# Fitting a nanobody to an anti-sigma factor antagonist

A lone cysteine, set in a strand with its backbone available for hydrogen bonding, marks this site on an anti-sigma factor antagonist from Streptosporangiaceae. Beside it, helices present a mix of acidic and hydrophobic side chains.

Target sequence: MTTPLEISVSEHKTVTVITLAGELDIATGDMVRSVVKELVGEGRTRVVIDASPLRFCDASGLEALLDSRAYILSVGGSLRLAGVHGVLALVLDVTGLRDLFVINKTPAESVTALSVTRQLSVV

Starting nanobody sequence: EVQLVESGGGVVQPGRSLRLSCAASGFRISFYGMHWVRQAPGKGLEWIGNILSGRYIKYNPSLKSLVTISRDDSTNTLYLQMNSLRAEDTAIYYCARGHYSARSNRFRETLSSWGKGTLVTVSS

Structure prediction before any mutation:
């Protein structure tokens, strides 16, 4: 039995990267929402979602990303998407919802961008 | 739970205008493809058009000059404005939510959630 979505979480100082491998739909979208809720509850509110290994996305899956975005923003956090090529790019382009997200080519670029914002507040 | 409730139907004289509403609950309409479809008596379903975001609206080419689709995100409501109504516009008008998916380079959309419809009768 294979898991339709594998979610990997990695920390890069104050930035958390969530990697989505497989299929994002109604059932697995709830998994993403749960991971984000737990991260926010732990004070981890600078989040990158890396969709580079995503192979399927439907409307319910995109809604999960939009809900996660809204939740992170509601607590003053930041969300970026990275690895937006393939299925997620197609869904965002056709639906016209791409502009709701801040998107970097790679998760490393997203991590750097979110780290620079934090550094400015230390001065 | 997803619900769609159409309203604004009724009897109207030819040449007049009518605005239909579709109140949505259980989801945000700005994040989905929202569609208007109608069914005239004894006929099949006829797609009227859809709206995805404020900039992506498509119409059935045969109806484009007669209809305008819009939405109000603050009230989660979809609208259909119909002008210069004719007897052949008599139909049950439905709103529907599009369920879209992508795999590889293929995009697909199906109308998965429907309202009960609102009847528009155009008669002299």
């Amino acid at each position: 039995m294979t898991t339709p979505l594998e979610i990997s979480v990695s920390e890069h100082k104050t930035v958390t990267v969530i990697t989505l491998a497989g299929e994002l739909d109604i059932a697995t979208g709830d998994m993403v929402r749960s991971v984000v809720k737990e991260l926010v509850g732990e004070g981890r509110t600078r989040v990158v979602i890396d969709a580079s290994p995503l192979r399927f996305c439907d409307a319910s899956g995109l809604e999960a990303l939009l809900d996660s975005r809204a939740y992170i923003l509601s607590v003053g956090g930041s969300l970026r998407l990275a690895g937006v090529h393939g299925v997620l790019a197609l869904v965002l382009d056709v639906t016209g919802l791409r502009d709701l997200f801040v998107i970097n080519k790679t998760p490393a670029e997203s991590v750097t961008a979110l780290s620079v914002t934090r550094q400015l507040s230390v001065v | 739970e997803v619900q769609l409730v159409e309203s604004g139907g009724g009897v109207v004289q030819p040449g007049r205008s009518l605005r239909l509403s579709c109140a949505a609950s259980g989801f945000r309409i700005s994040f989905y493809g929202m569609h208007w479809v109608r069914q005239a008596p004894g006929k099949g379903l006829e797609w009227i058009g859809n709206i995805l975001s404020g900039r992506y609206i498509k119409y059935n080419p045969s109806l484009k000059s007669l209809v305008t689709i819009s939405r109000d995100d603050s009230t989660n409501t979809l609208y259909l404005q119909m002008n210069s109504l004719r007897a052949e516009d008599t139909a049950i008008y439905y709103c529907a939510r599009g369920h879209y998916s992508a795999r590889s380079n293929r995009f697909r959309e199906t109308l998965s959630s429907w309202g009960k419809g609102t009847l528009v009768t155009v008669s002299s």

All structures and outcomes here are computed, and none has been checked by experiment. Numbering runs sequentially along each chain and follows no antibody scheme.

All three binding loops initially reach the target. In CDR1, R28 forms a salt bridge with target D67, while F31 and Y32 lie against the same helix. In CDR2, Y56 rests on target G96. CDR3 makes backbone hydrogen bonds to target C57 and A59 and covers the hydrophobic surface around target L90, V91 and V94.

## The loops around the hydrophobic helix

What does L52F do to the interaction with the target? It is predicted to loosen it severely relative to the starting design, our baseline. Binder L52 only grazes target V94 and T95, and with phenylalanine there the mutant cannot be placed reliably. The ring may not fit this version of CDR2.

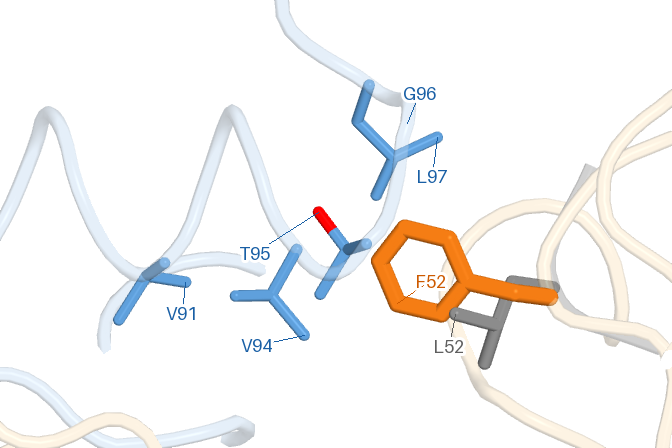
L52F is overlaid on the baseline pose near target V94 and T95, with the old side chain gray, the new one orange and target residues blue. The close-ups each come from a single predicted structure, whose polar contacts are dashed; some don't hold up in repeat predictions, and the text doesn't count them.

How would binding shift if the binder took on F31W/L52F? It would likely weaken greatly. Baseline F31 lies against target L66, but this mutant has no trustworthy pose, so the effect of the tryptophan cannot be read separately.

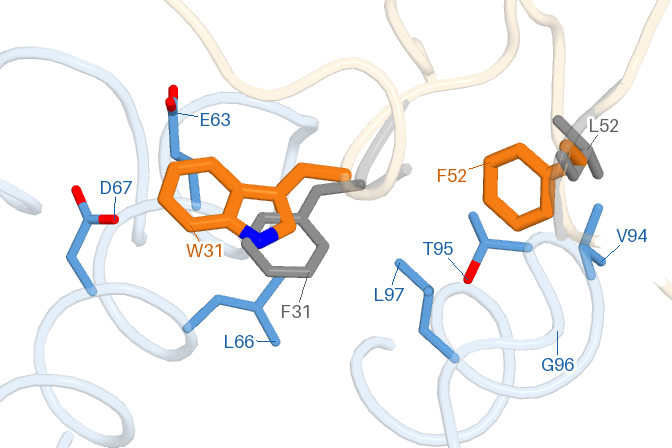
F31W/L52F is overlaid on the baseline pose near target E63, L66, V94 and T95.

Where does R28H/L52W stand relative to the baseline? Far behind in predicted binding, with no dependable pose. Histidine, shorter and mostly neutral, is unlikely to preserve the salt bridge to target D67, while tryptophan adds bulk near target V94. Either could be responsible.

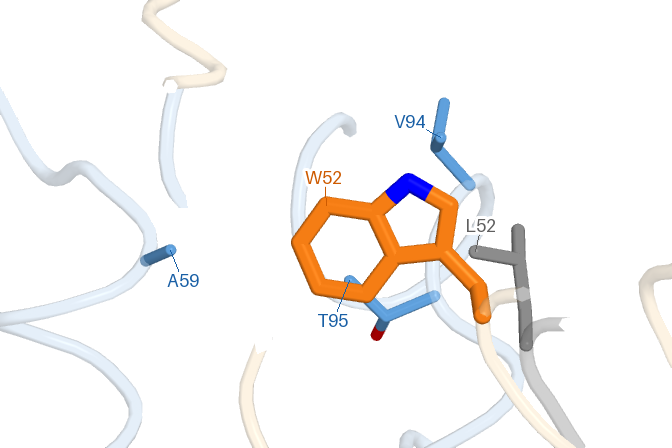
L52W is shown with target A59, V94 and T95.

Does Y100L retain, exceed or fall short of the baseline's binding? It is predicted to fall far short. Binder Y100 touches target D58, A59, L62, V91 and T95, and shares a backbone hydrogen bond with A59. The mutant finds no convincing placement, suggesting that leucine cannot span this surface as an aromatic ring does.

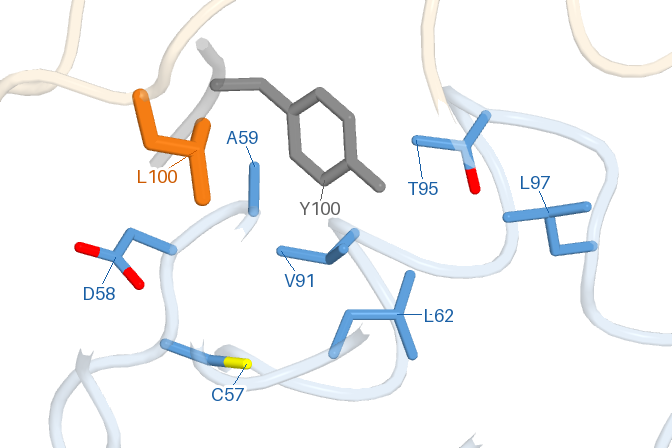
Y100L is overlaid on the baseline pose among target D58, A59, L62, V91 and T95.

What does L52I do to the interaction? It loosens the modelled interaction sharply, leaving the pose uncertain. Isoleucine branches closer to the backbone and may disturb the loop, but leucine's faint contact with target V94 and T95 does not explain so large a loss.

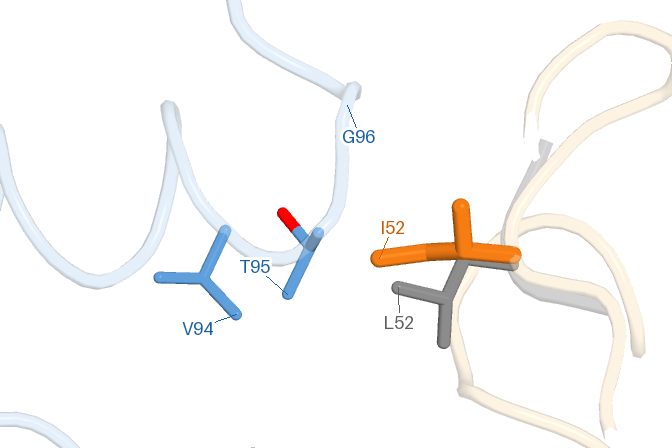
L52I is overlaid on the baseline pose beside target V94, T95 and G96.

## The rim around target G96 and L97

How would binding shift with F31W/Y56N? It is predicted to strengthen, and this mutant becomes the baseline. Binder W31 keeps the contact with target L66 and also reaches E63, plausibly through its broader ring system. Binder N56 gives up the tyrosine's contact with target G96 and has no lasting partner. Neither mutation can be credited alone.

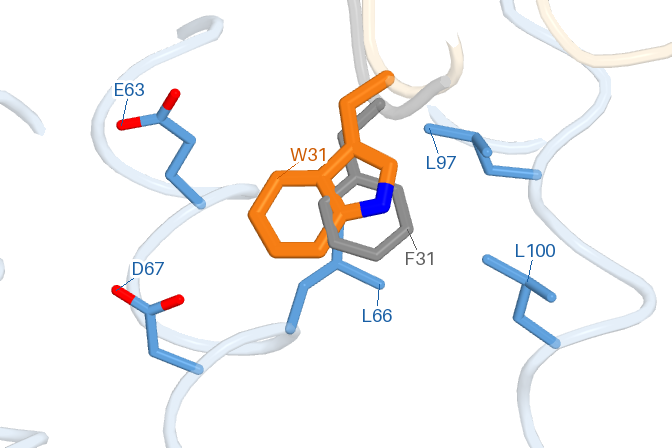
F31W is shown with target E63, L66, D67, L97 and L100.

Where does G54R stand against this baseline? Far ahead in computed binding, so it is carried forward. The glycine only brushes target T95 and G96, and the arginine makes no stable contact at all. The changes lie elsewhere: binder W31 reaches target L97, binder L52 settles against target V94, and binder N56 hydrogen-bonds to that valine's backbone, while binder S53 leaves target L97. Replacing a flexible glycine may favor a loop shape that seats its neighbors better.

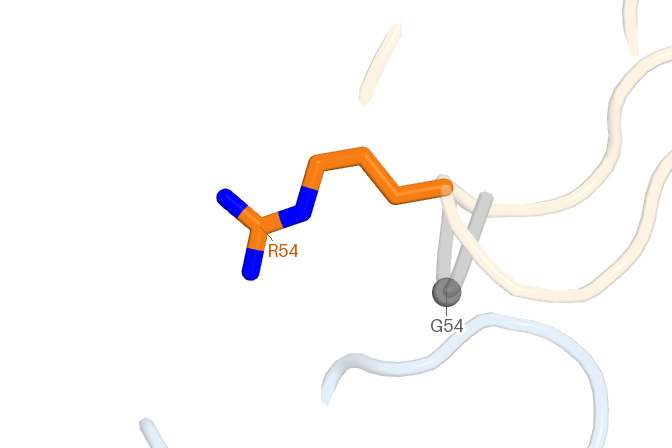
G54R is shown with the old binder laid onto the new pose and no target residue near enough to draw.

## The surface from target L90 to T95

Does N105S match, beat or trail the baseline? It trails by a wide margin in predicted binding. Binder N105 scarcely meets target L90, and serine has no persistent contact. The contacts do not account for the loss, though an effect on the shape of CDR3 is possible.

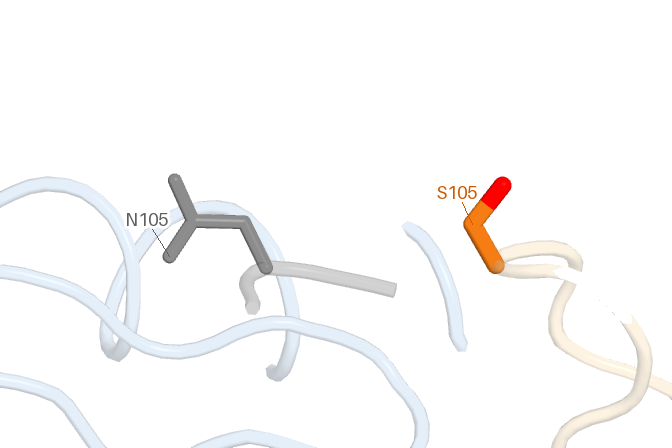
N105S is shown with the old binder laid onto the new pose and no target residue within drawing range.

What does L52F do to the interaction now that W31, R54 and N56 are present? It is predicted to tighten it, and joins the baseline. Leucine rests on target V94, whereas phenylalanine covers both V94 and T95, and binder Y32 gains packing against target E63. The same mutation fares badly in the starting design, so the altered loops may now position the ring to use this surface.

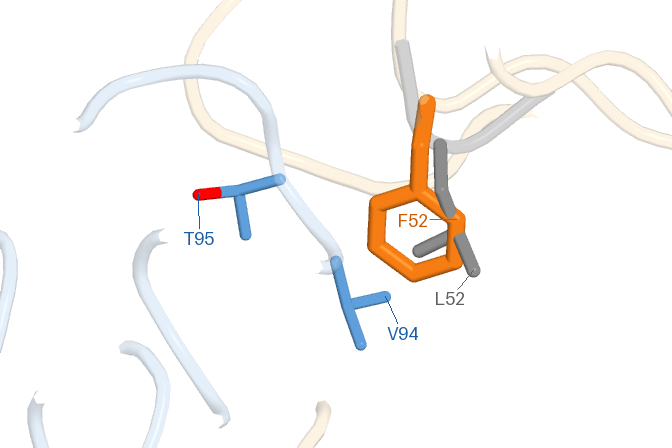
L52F is shown against target V94 and T95.

## The CDR3 and CDR1 contacts

How would binding shift with H99Y/Y100F? It is expected to stay about the same, and the baseline is kept. Binder Y99 preserves histidine's hydrogen bond and packing with target D58, adding contact with target A59 and hydrogen bonds to S60. Binder F100 keeps the tyrosine's contacts and adds target L62. The hydroxyl at binder position 100 seems dispensable in this pairing, and the extra contacts bring no clear gain.

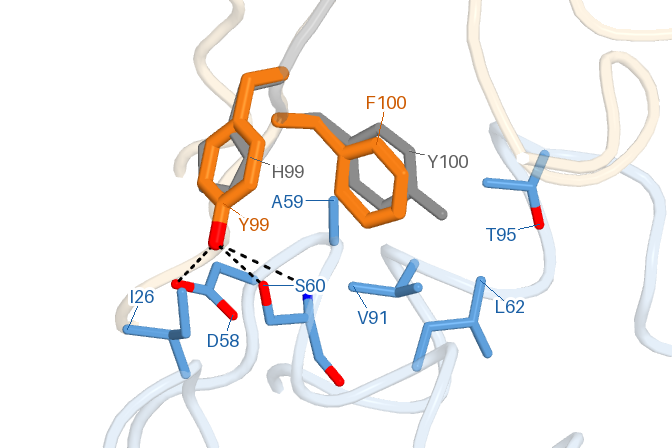
H99Y/Y100F is shown with target D58, A59, S60, L62, V91 and T95.

Where does S30F stand relative to the baseline? Far behind in modelled binding. Serine just skims target T95 and L97, while phenylalanine presses against target L97 and L100. However, binder H99 loses its hydrogen bond to target D58, so accommodating the ring may displace the binder elsewhere.

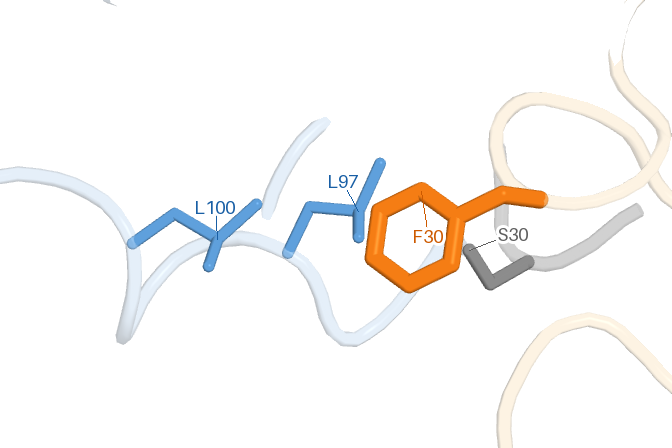
S30F is shown beside target L97 and L100.

Does F107Y retain, exceed or fall short of the baseline's binding? The prediction has it falling far short. Binder F107 lies across target L90 and V94, and tyrosine keeps only V94. Its polar hydroxyl probably suits this hydrocarbon patch poorly.

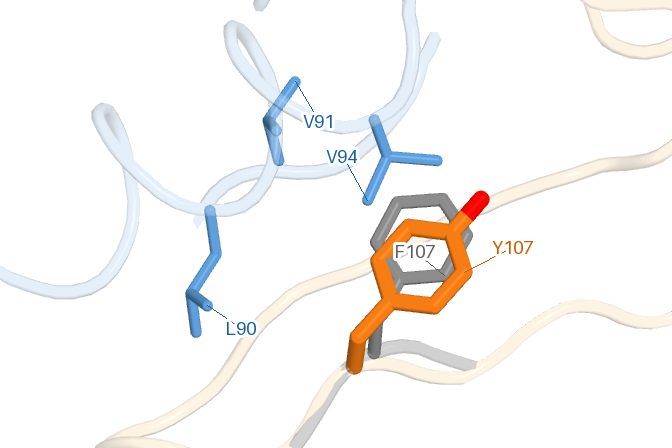
F107Y is shown with target L90, V91 and V94.

What does F52L/A102T do to the interaction? It is predicted to loosen it drastically, and no reliable pose emerges. F52L removes the ring covering target V94 and T95. Binder A102 nestles against target V87 and L90 while its backbone pairs with target C57, so branched threonine may crowd that spot. Its share of the loss is not isolated.

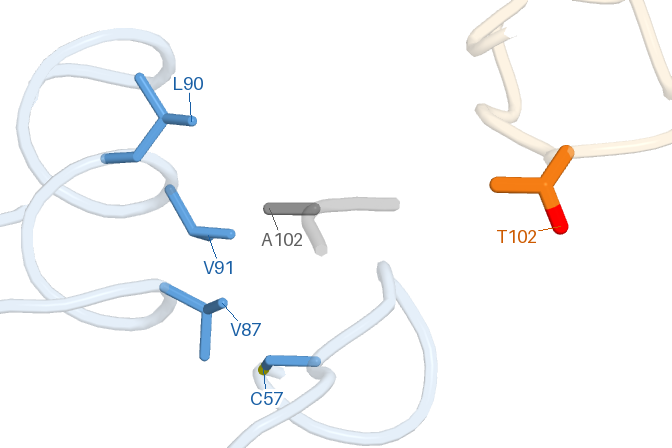
A102T is overlaid on the baseline pose near target C57, V87, L90 and V91.

## The helix bearing target E63

How would binding shift if the binder took on Y32L? It would likely weaken a great deal. Binder Y32 lies against target A59 and E63 and hydrogen-bonds to the glutamate. Leucine holds no stable contact in the model, presumably because it lacks both the reach and the hydroxyl.

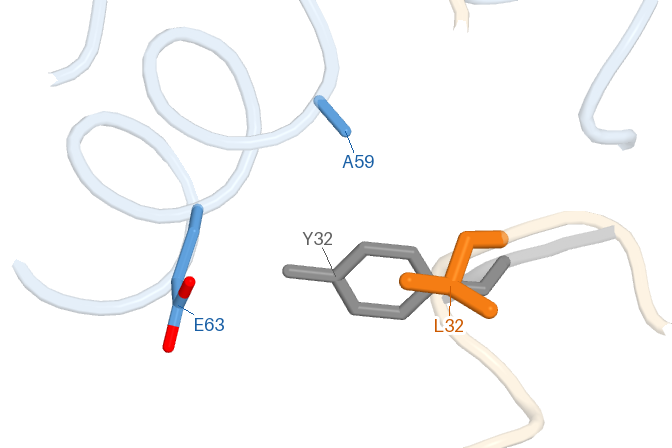
Y32L is shown with target A59 and E63.

Where does W31Y stand against the baseline? Its predicted binding is far behind. Tyrosine still meets target E63 and L66 but loses L97. Tryptophan's larger surface appears to bridge these separate parts of the target in a way the single ring does not.

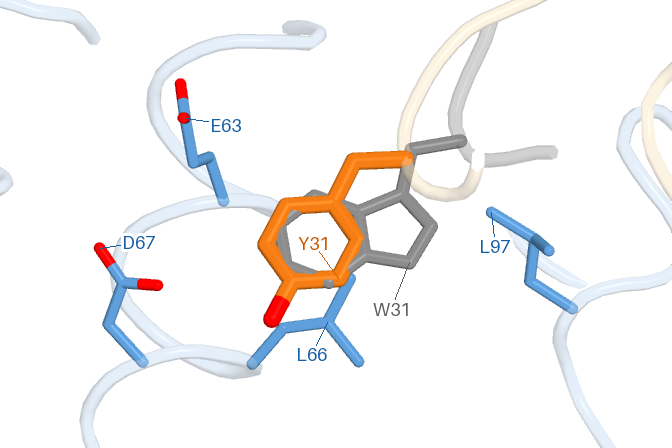
W31Y is shown with target E63, L66, D67 and L97.

## The whole interface

The best design carries F31W/L52F/G54R/Y56N. Its modelled interface is confident, and its predicted binding is far better than that of the start.

Final nanobody sequence: EVQLVESGGGVVQPGRSLRLSCAASGFRISWYGMHWVRQAPGKGLEWIGNIFSRRNIKYNPSLKSLVTISRDDSTNTLYLQMNSLRAEDTAIYYCARGHYSARSNRFRETLSSWGKGTLVTVSS

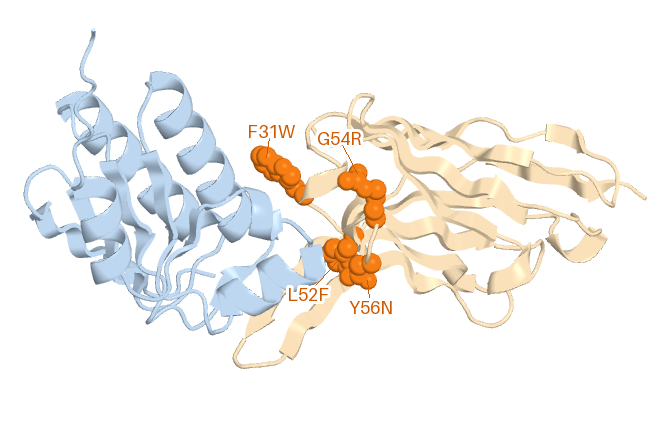
The final complex is shown with the target pale blue, the binder pale orange and the side chains that differ from the start as orange spheres.

The predictions favor a CDR3 whose backbone pairs with target C57 and A59, with an aromatic ring at binder position 100, probably a small residue at 102, and phenylalanine at 107 over target L90 and V94. Around this core, binder H99 hydrogen-bonds to target D58, and binder R103, never varied here, forms a salt bridge with target E23.

In CDR1, they favor tryptophan at 31 to span target L66 and L97, and tyrosine at 32 to engage target E63. In CDR2, they prefer arginine to glycine at 54, apparently for an indirect reason, with N56 bonding to the backbone of target V94. Phenylalanine at binder position 52 helps only in the background carrying W31, R54 and N56.

They argue against leucine at binder positions 32 and 100, tyrosine at 31 and 107, a bulky ring at 30, and serine at 105, even though the asparagine there hardly touches the target.